User: The target is protocadherin gamma-A8-like, from Percomorphaceae.

Target sequence: MVAEMVPRSADVGYLVTKVVAVDVDSGQNAWLSYKLQKATDRALFEVGLQNGEIRTIRQVTDKDAVKQRLTVVVEDNGQPSRSATVIVNVAVADSFPEVLSEFSDFPHE

Starting nanobody, numbered sequentially: QVQLVESGGGLVQAGGSLRLSCAASGSISSSLVAGWYRQAPGKQRELVAAIILGDRINYADSVKGRFTLSRDNAKNTVYLQMNSLKPEDTAVYYCNVKGVREYWGQGTQVTVSS

Co-folded model of the target and the binder:
Amino acid sequence: MVAEMVPRSADVGYLVTKVVAVDVDSGQNAWLSYKLQKATDRALFEVGLQNGEIRTIRQVTDKDAVKQRLTVVVEDNGQPSRSATVIVNVAVADSFPEVLSEFSDFPHE
Amino acid sequence: QVQLVESGGGLVQAGGSLRLSCAASGSISSSLVAGWYRQAPGKQRELVAAIILGDRINYADSVKGRFTLSRDNAKNTVYLQMNSLKPEDTAVYYCNVKGVREYWGQGTQVTVSS
């Protein structure tokens, strides 16, 4: 299981990762929406509606759980509309060894 | 971590057929896009076909009606059936999966002789 890392020292707005649901070579990005469906802490992260960028929206603290699990829903504008979800595992940690230790206990997708 | 291994490439005469396979080491049912790109010598890599959001299939105009993209989630495998092959289809074909992370295979050579 691969996890994205957020250092506890990260500034607000830190780019965690980008969810990609289109072929960037085709230029078909404007007709998809990305929304945060579920999160361990919904107040910590946001997902860019049109670009899929996952960013922190407040300062991470020592009280935040190291294991953060996000479910992102991606939806097109078709008739009928199609949607899919993806799980993003995020580790909030000061160092890489801490990340590896915590993620050995993460459930598989 | 997903690793992608392509197979099924080779040399074929014009008008012939090949079936490419891309075996994934992890589940591809959770990916948002899976498909194939190709790159001919001296040219930019181009999309051939992709399954988007698990359901929509987009084809490049140059392959519509000749190529069929499919996947088998139980085998974690994406297939590209290539019929009525033309010399212009000669390229290295790459498997690609997108979602939280993007993964590429190493490529498989397809050569179509006249």
């Amino acid at each position: 299981m691969v996890a994205e890392m957020v250092p506890r020292s990260a500034d607000v707005g830190y780019l965690v990762t980008k969810v990609v649901a289109v072929d960037v070579d085709s230029g078909q990005n404007a007709w998809l929406s990305y929304k945060l469906q579920k999160a361990t802490d919904r107040a910590l992260f946001e997902v860019g509606l049109q670009n899929g960028e996952i960013r922190t929206i407040r300062q991470v603290t020592d009280k935040d759980a190291v294991k953060q699990r996000l479910t992102v829903v991606v939806e097109d504008n078709g008739q009928p509309s199609r949607s899919a979800t993806v799980i993003v595992n995020v580790a909030v940690a000061d160092s890489f060894p801490e990340v590896l230790s915590e993620f050995s206990d993460f459930p598989h997708e | 971590q997903v690793q992608l291994v392509e197979s099924g490439g080779g040399l074929v005469q014009a008008g012939g057929s090949l079936r490419l396979s891309c075996a994934a080491s992890g589940s591809i049912s959770s990916s948002l896009v899976a498909g194939w790109y190709r790159q001919a010598p001296g040219k930019q890599r181009e999309l051939v076909a992709a399954i988007i959001l698990g359901d929509r299939i987009n084809y490049a105009d140059s392959v519509k009606g000749r190529f069929t993209l499919s996947r088998d989630n139980a085998k974690n495998t994406v297939y590209l059936q290539m019929n009525s092959l033309k010399p212009e289809d000669t390229a290295v074909y790459y498997c690609n999966v997108k979602g939280v992370r993007e993964y590429w295979g190493q490529g498989t050579q397809v050569t179509v002789s006249s």

Expert: All structures and binding effects here are predictions from modeling, not measurements.

User: The binder's Leu53, in CDR2, rests against the target's Val74, Asp76, Arg82 and Ala84. Does changing leucine 53 to isoleucine loosen the hold?

Expert: Yes, the predicted hold is reduced. Ile53 keeps Ala84 but trades the other contacts for the target's Leu32 and Ser83. Branching nearer the backbone may suit this spot less well.

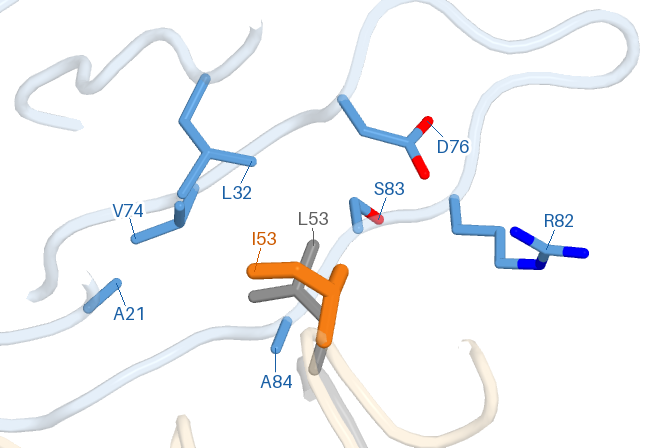
Leucine 53 to isoleucine near target Val74 and Ala84, with the old side chain gray, the new orange and target residues blue. The close-ups each come from a single predicted structure, whose polar contacts are dashed; the discussion ignores those that don't recur across predictions.

User: With the same starting contacts, is binding preserved, improved or reduced following leucine 53 to histidine?

Expert: Greatly reduced, in the prediction. No reliable pose emerges, perhaps because a polar ring poorly replaces leucine against Val74 and Ala84.

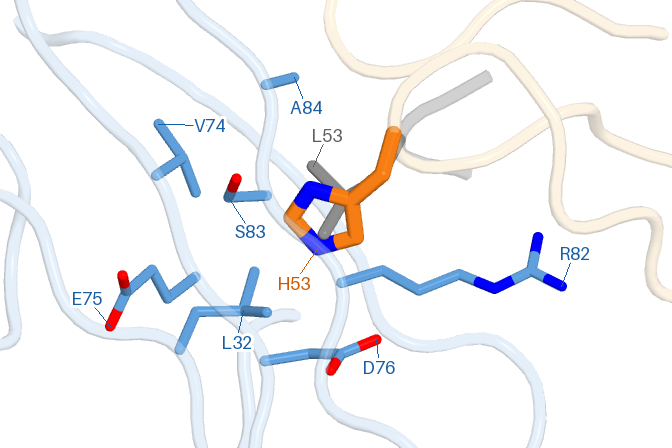
Leucine 53 to histidine near target Val74, Asp76 and Ala84.

User: The binder's Asp55, in CDR2, grazes target Arg82. Sort aspartate 55 to tyrosine: stronger, weaker or no change.

Expert: Stronger, as modeled, and this variant becomes the baseline. Tyr55 lies against Arg82 and hydrogen-bonds to target Asp76, while binder Arg56 gains a hydrogen bond to target Asn77. Removing a negative charge near Asp76 may matter as much as the new contacts.

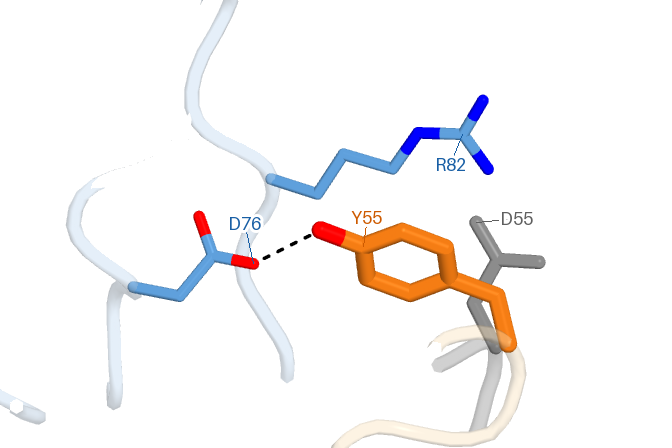
Aspartate 55 to tyrosine beside target Asp76 and Arg82.

User: Leu53 now touches the target's Leu32, Val74 and Asp76. Does leucine 53 to alanine weaken the grip?

Expert: Yes, the predicted grip is far weaker. The model finds no dependable pose, and a methyl group is probably too short to reach this patch.

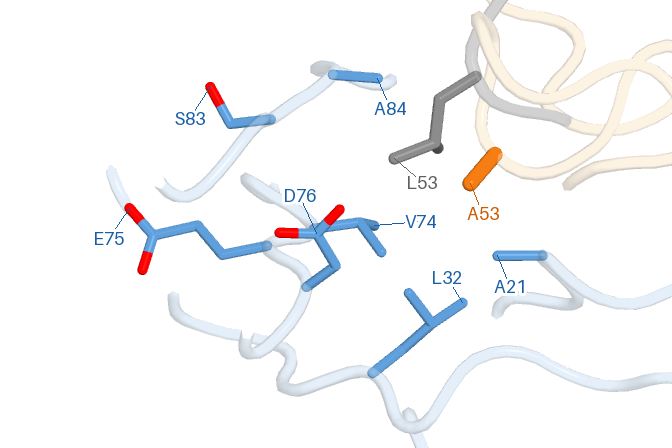
Leucine 53 to alanine near target Leu32, Val74 and Asp76.

User: From those same contacts, does leucine 53 to tryptophan preserve, improve or reduce binding?

Expert: It sharply reduces predicted binding. With no trustworthy pose for this variant, there are no contacts to explain why.

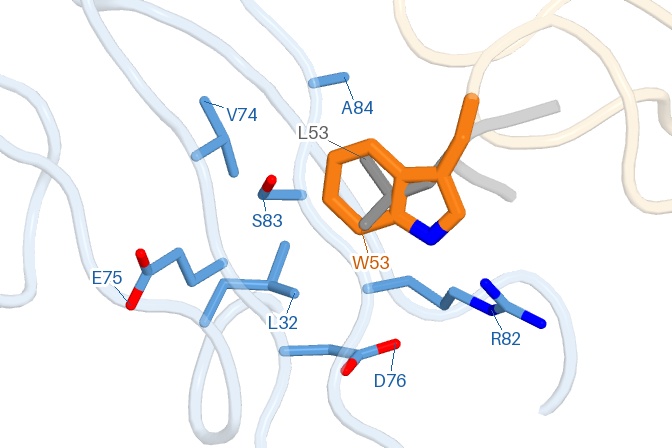
Leucine 53 to tryptophan near target Leu32, Val74 and Arg82.

User: The binder's Val33, in CDR1, only brushes target Val22. Is valine 33 to threonine stronger, weaker or no different?

Expert: Stronger, by prediction, so Thr33 joins Tyr55 in the baseline. It hydrogen-bonds to the backbone of target Ala21, probably the benefit of adding a hydroxyl to a valine-like shape. Binder Leu32 gains contact with Ala21 and Ala84, Leu53 shifts from Asp76 to Ala84, and Arg56 loses its bond to Asn77.

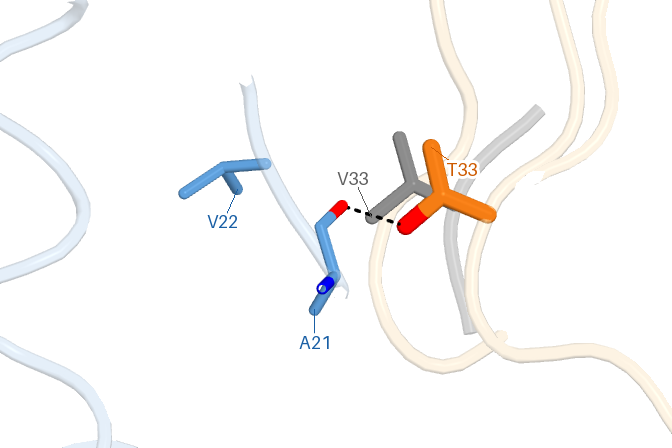
Valine 33 to threonine beside target Ala21 and Val22.

User: In CDR3, the binder's Gly99 forms a backbone-to-backbone hydrogen bond with target Val20. Does glycine 99 to phenylalanine reduce the hold?

Expert: Yes, the modeled hold is weaker. The bond disappears, and the ring merely skims the target's Val19, Val20 and Val86. Glycine likely lets the two backbones approach closely.

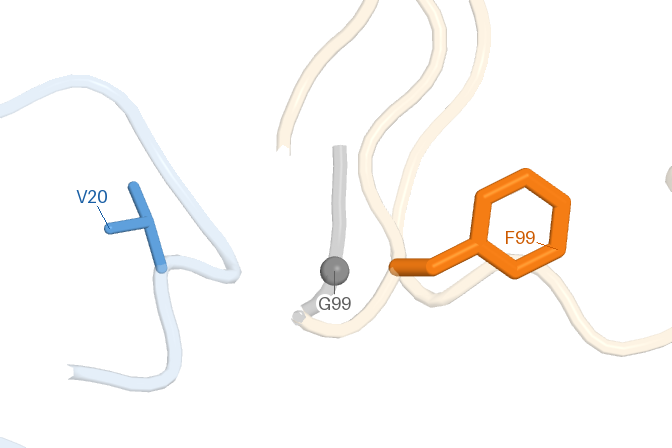
Glycine 99 to phenylalanine beside target Val20.

User: The binder's neighboring Lys98 lies along target Val20, Val22 and Asp23, forming a salt bridge with Asp23. Is binding preserved, improved or reduced after lysine 98 to tyrosine?

Expert: Reduced, the model predicts. Tyr98 keeps those neighbors, adds Ala21 and hydrogen-bonds to Asp23's backbone, but the salt bridge is gone. Charge pairing seems worth more here than extra packing.

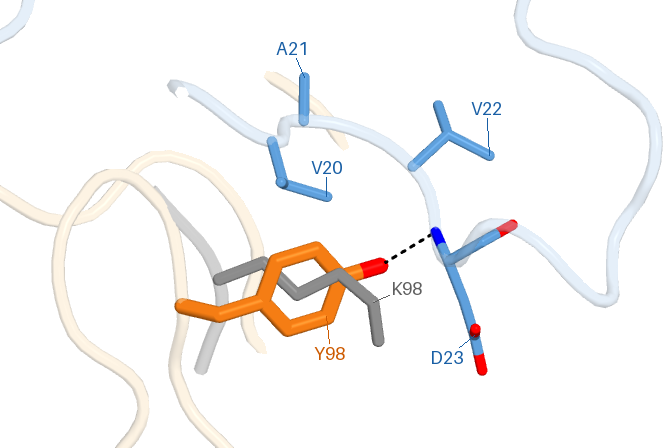
Lysine 98 to tyrosine along target Val20 through Asp23.

User: The binder's Tyr55 hydrogen-bonds to target Asp76 and leans on Arg82. Sort tyrosine 55 to threonine: stronger, weaker or no change.

Expert: Essentially no predicted change, and Tyr55 stays. Thr55 loses the bond and scarcely reaches Arg82, while Leu53 picks up target Glu75. The earlier gain may therefore owe more to removing aspartate than to adding a ring.

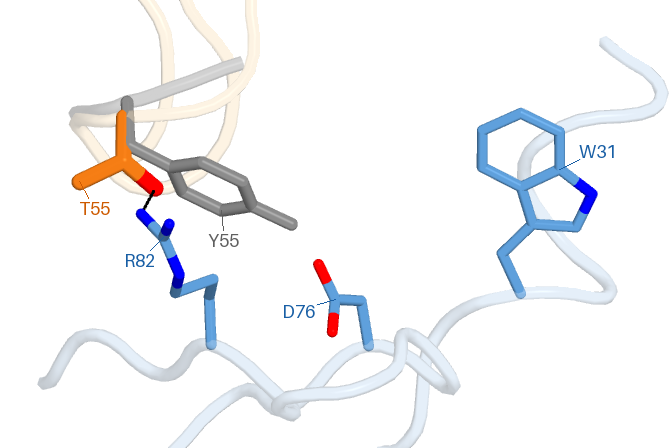
Tyrosine 55 to threonine near target Trp31, Asp76 and Arg82.

User: The binder's Thr33 bonds to the backbone of target Ala21. Does threonine 33 to leucine loosen the hold?

Expert: Yes, the computed hold is reduced. Leu33 contacts Val22 but cannot make that bond, and the binder's Tyr37 and Lys98 lose interactions with target Asp23. Like the valine comparison, this suggests the hydroxyl matters.

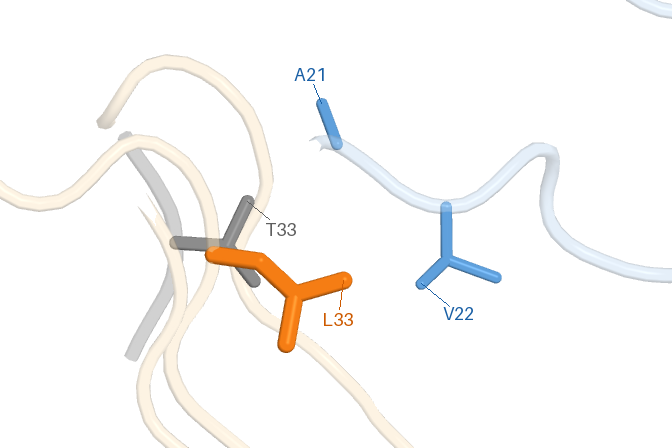
Threonine 33 to leucine beside target Ala21 and Val22.

User: The binder's Ile52, in CDR2, nestles against target Val22 and Trp31. Does isoleucine 52 to valine preserve, improve or reduce binding?

Expert: Predicted binding is roughly preserved, and the baseline keeps Ile52. Valine touches both residues too, so the extra carbon appears dispensable.

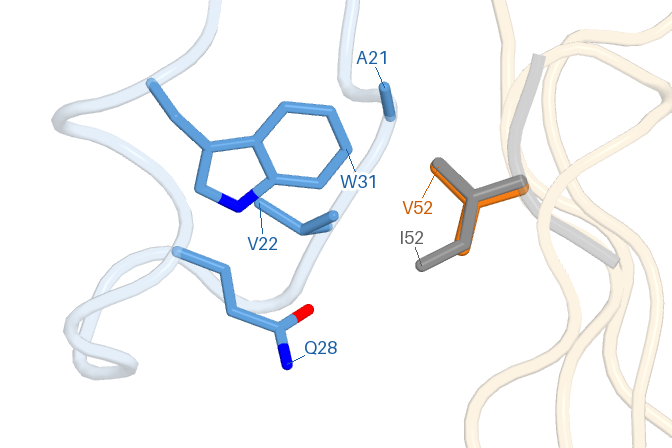
Isoleucine 52 to valine near target Val22 and Trp31.

User: In the baseline with Thr33 and Tyr55, Leu53 touches target Val74 and Ala84. Is leucine 53 to histidine here stronger, weaker or unchanged?

Expert: Far weaker, by prediction. Again no credible pose appears, consistent with histidine being too polar for this patch.

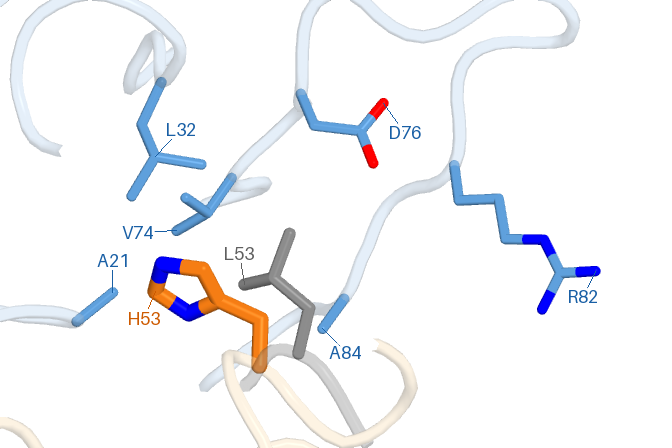
Leucine 53 to histidine near target Val74 and Ala84, with the variant laid onto the baseline's pose.

User: Starting from those same contacts, does leucine 53 to glycine weaken the grip?

Expert: Yes, the predicted grip falls steeply, and the pose is uncertain. As with alanine, the position probably lacks enough nonpolar surface.

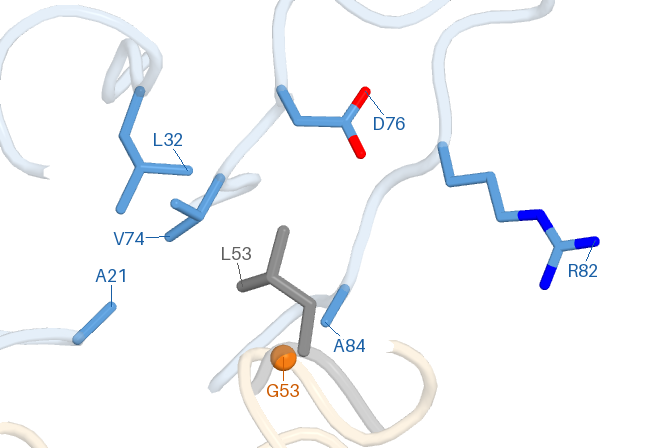
Leucine 53 to glycine near target Val74 and Ala84, with the variant laid onto the baseline's pose.

User: With Leu53 still on Val74 and Ala84, is binding preserved, improved or reduced following leucine 53 to tryptophan?

Expert: Improved, in the prediction, and Trp53 enters the baseline. The pose shifts. Trp53 hydrogen-bonds to the backbone of target Val22 and spreads across the target's Val24, Leu32, Val74 to Asp76 and Arg82 to Ala84. Binder Arg101 adds a backbone bond with target Lys18, though binder Leu32 leaves Val74 and Ala84.

This variant differs from the earlier tryptophan variant only in having Thr33, which may permit a pose that accommodates the large ring.

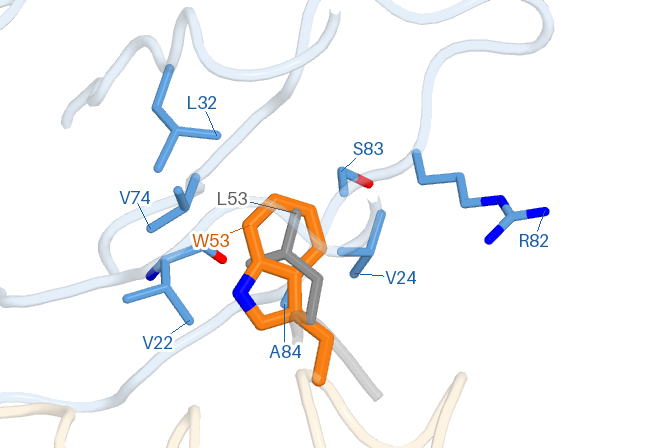
Leucine 53 to tryptophan among target Val22, Val24, Leu32, Val74 and Ala84.

User: The binder's Gly54, in CDR2, has no consistent target contact. Sort glycine 54 to arginine: stronger, weaker or no change.

Expert: Much weaker, as modeled, with no convincing pose. Contacts don't explain it, but the loop may need glycine's flexibility to position Trp53.

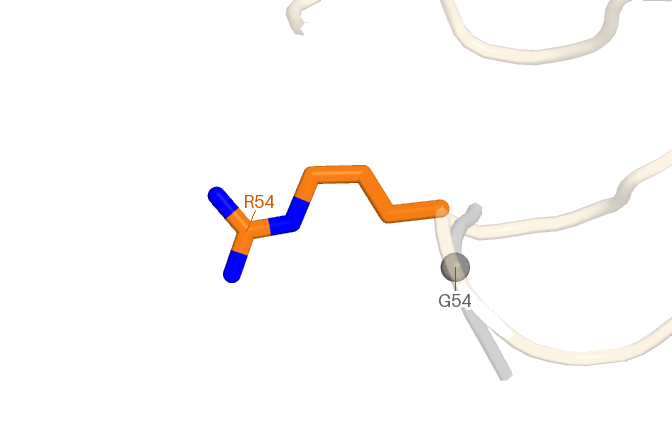
Glycine 54 to arginine, with the variant laid onto the baseline's pose and no target residue close enough to draw.

User: The binder's Asn58, also in CDR2, lightly touches target Val24. Does asparagine 58 to lysine reduce the hold?

Expert: Yes, the predicted hold is greatly reduced. The binder adopts a different pose, in which Lys58 has no lasting target contact. Losing so faint a contact hardly explains the effect.

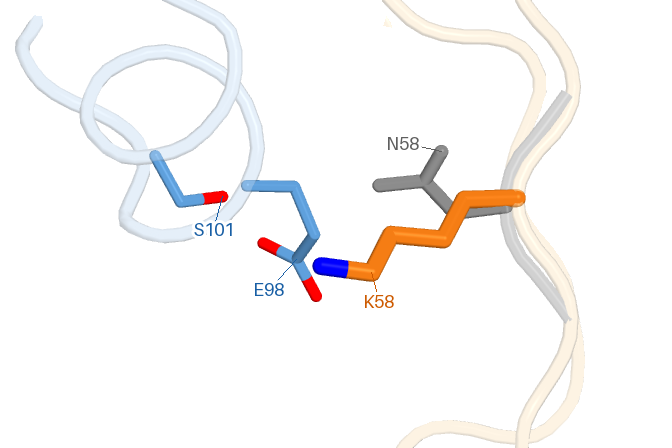
Asparagine 58 to lysine near target Glu98 and Ser101, with the old binder laid onto the new pose.

User: The binder's Ala34, in CDR1, makes no regular target contact. Does alanine 34 to leucine preserve, improve or reduce binding?

Expert: It roughly preserves predicted binding, so Ala34 stays. Leu34 doesn't engage the target either, which probably explains the indifference.

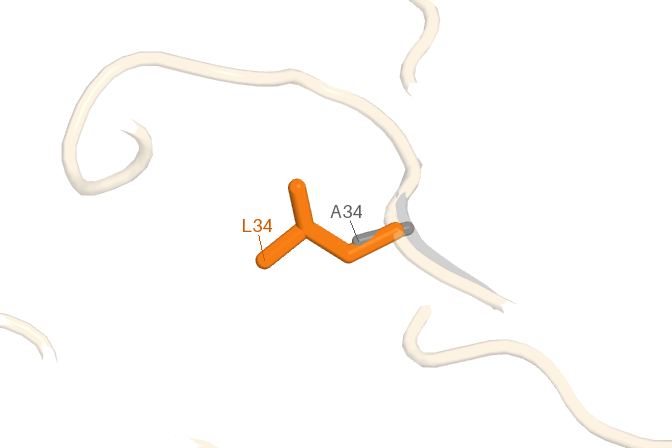
Alanine 34 to leucine, with no target residue close enough to draw.

User: Which design is best overall, and what does this target want?

Expert: The best carries three replacements: valine 33 to threonine, leucine 53 to tryptophan and aspartate 55 to tyrosine. It is predicted to bind far better than the start, with moderate confidence in its interface.

Final sequence: QVQLVESGGGLVQAGGSLRLSCAASGSISSSLTAGWYRQAPGKQRELVAAIIWGYRINYADSVKGRFTLSRDNAKNTVYLQMNSLKPEDTAVYYCNVKGVREYWGQGTQVTVSS

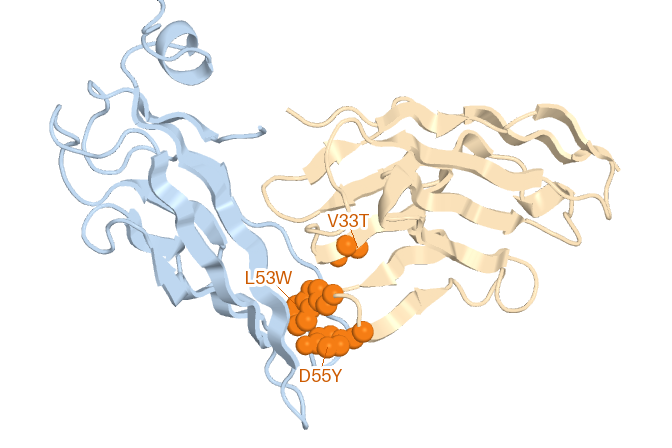
The final complex, with the target pale blue, the binder pale orange and side chains that differ from the start as orange spheres.

In CDR2, the predictions favor a large hydrophobic side chain at binder position 53, between the target's Val22–Val24 loop and its Val74 and Ala84 strands. Tryptophan does best, but only with Thr33 present. Position 52 accepts isoleucine or valine, and neutral residues seem preferable at 55, although neither Tyr55 nor Thr33 is among the final pose's main contacts.

In CDR3, they favor Gly99 for backbone pairing with target Val20, and lysine beside it at 98. Other modeled contacts go untested by replacement: binder Leu32 against target Ala21 and Val86, binder Val100 against target Thr17 and Val88, and salt bridges from binder Arg56 and Arg101 to target Asp25 and Glu4, respectively.

The predictions disfavor glycine, alanine, histidine or isoleucine at 53, leucine at 33, tyrosine at 98 and phenylalanine at 99. They also argue against arginine at 54 and lysine at 58, even though the original residues there have little or no contact with the target.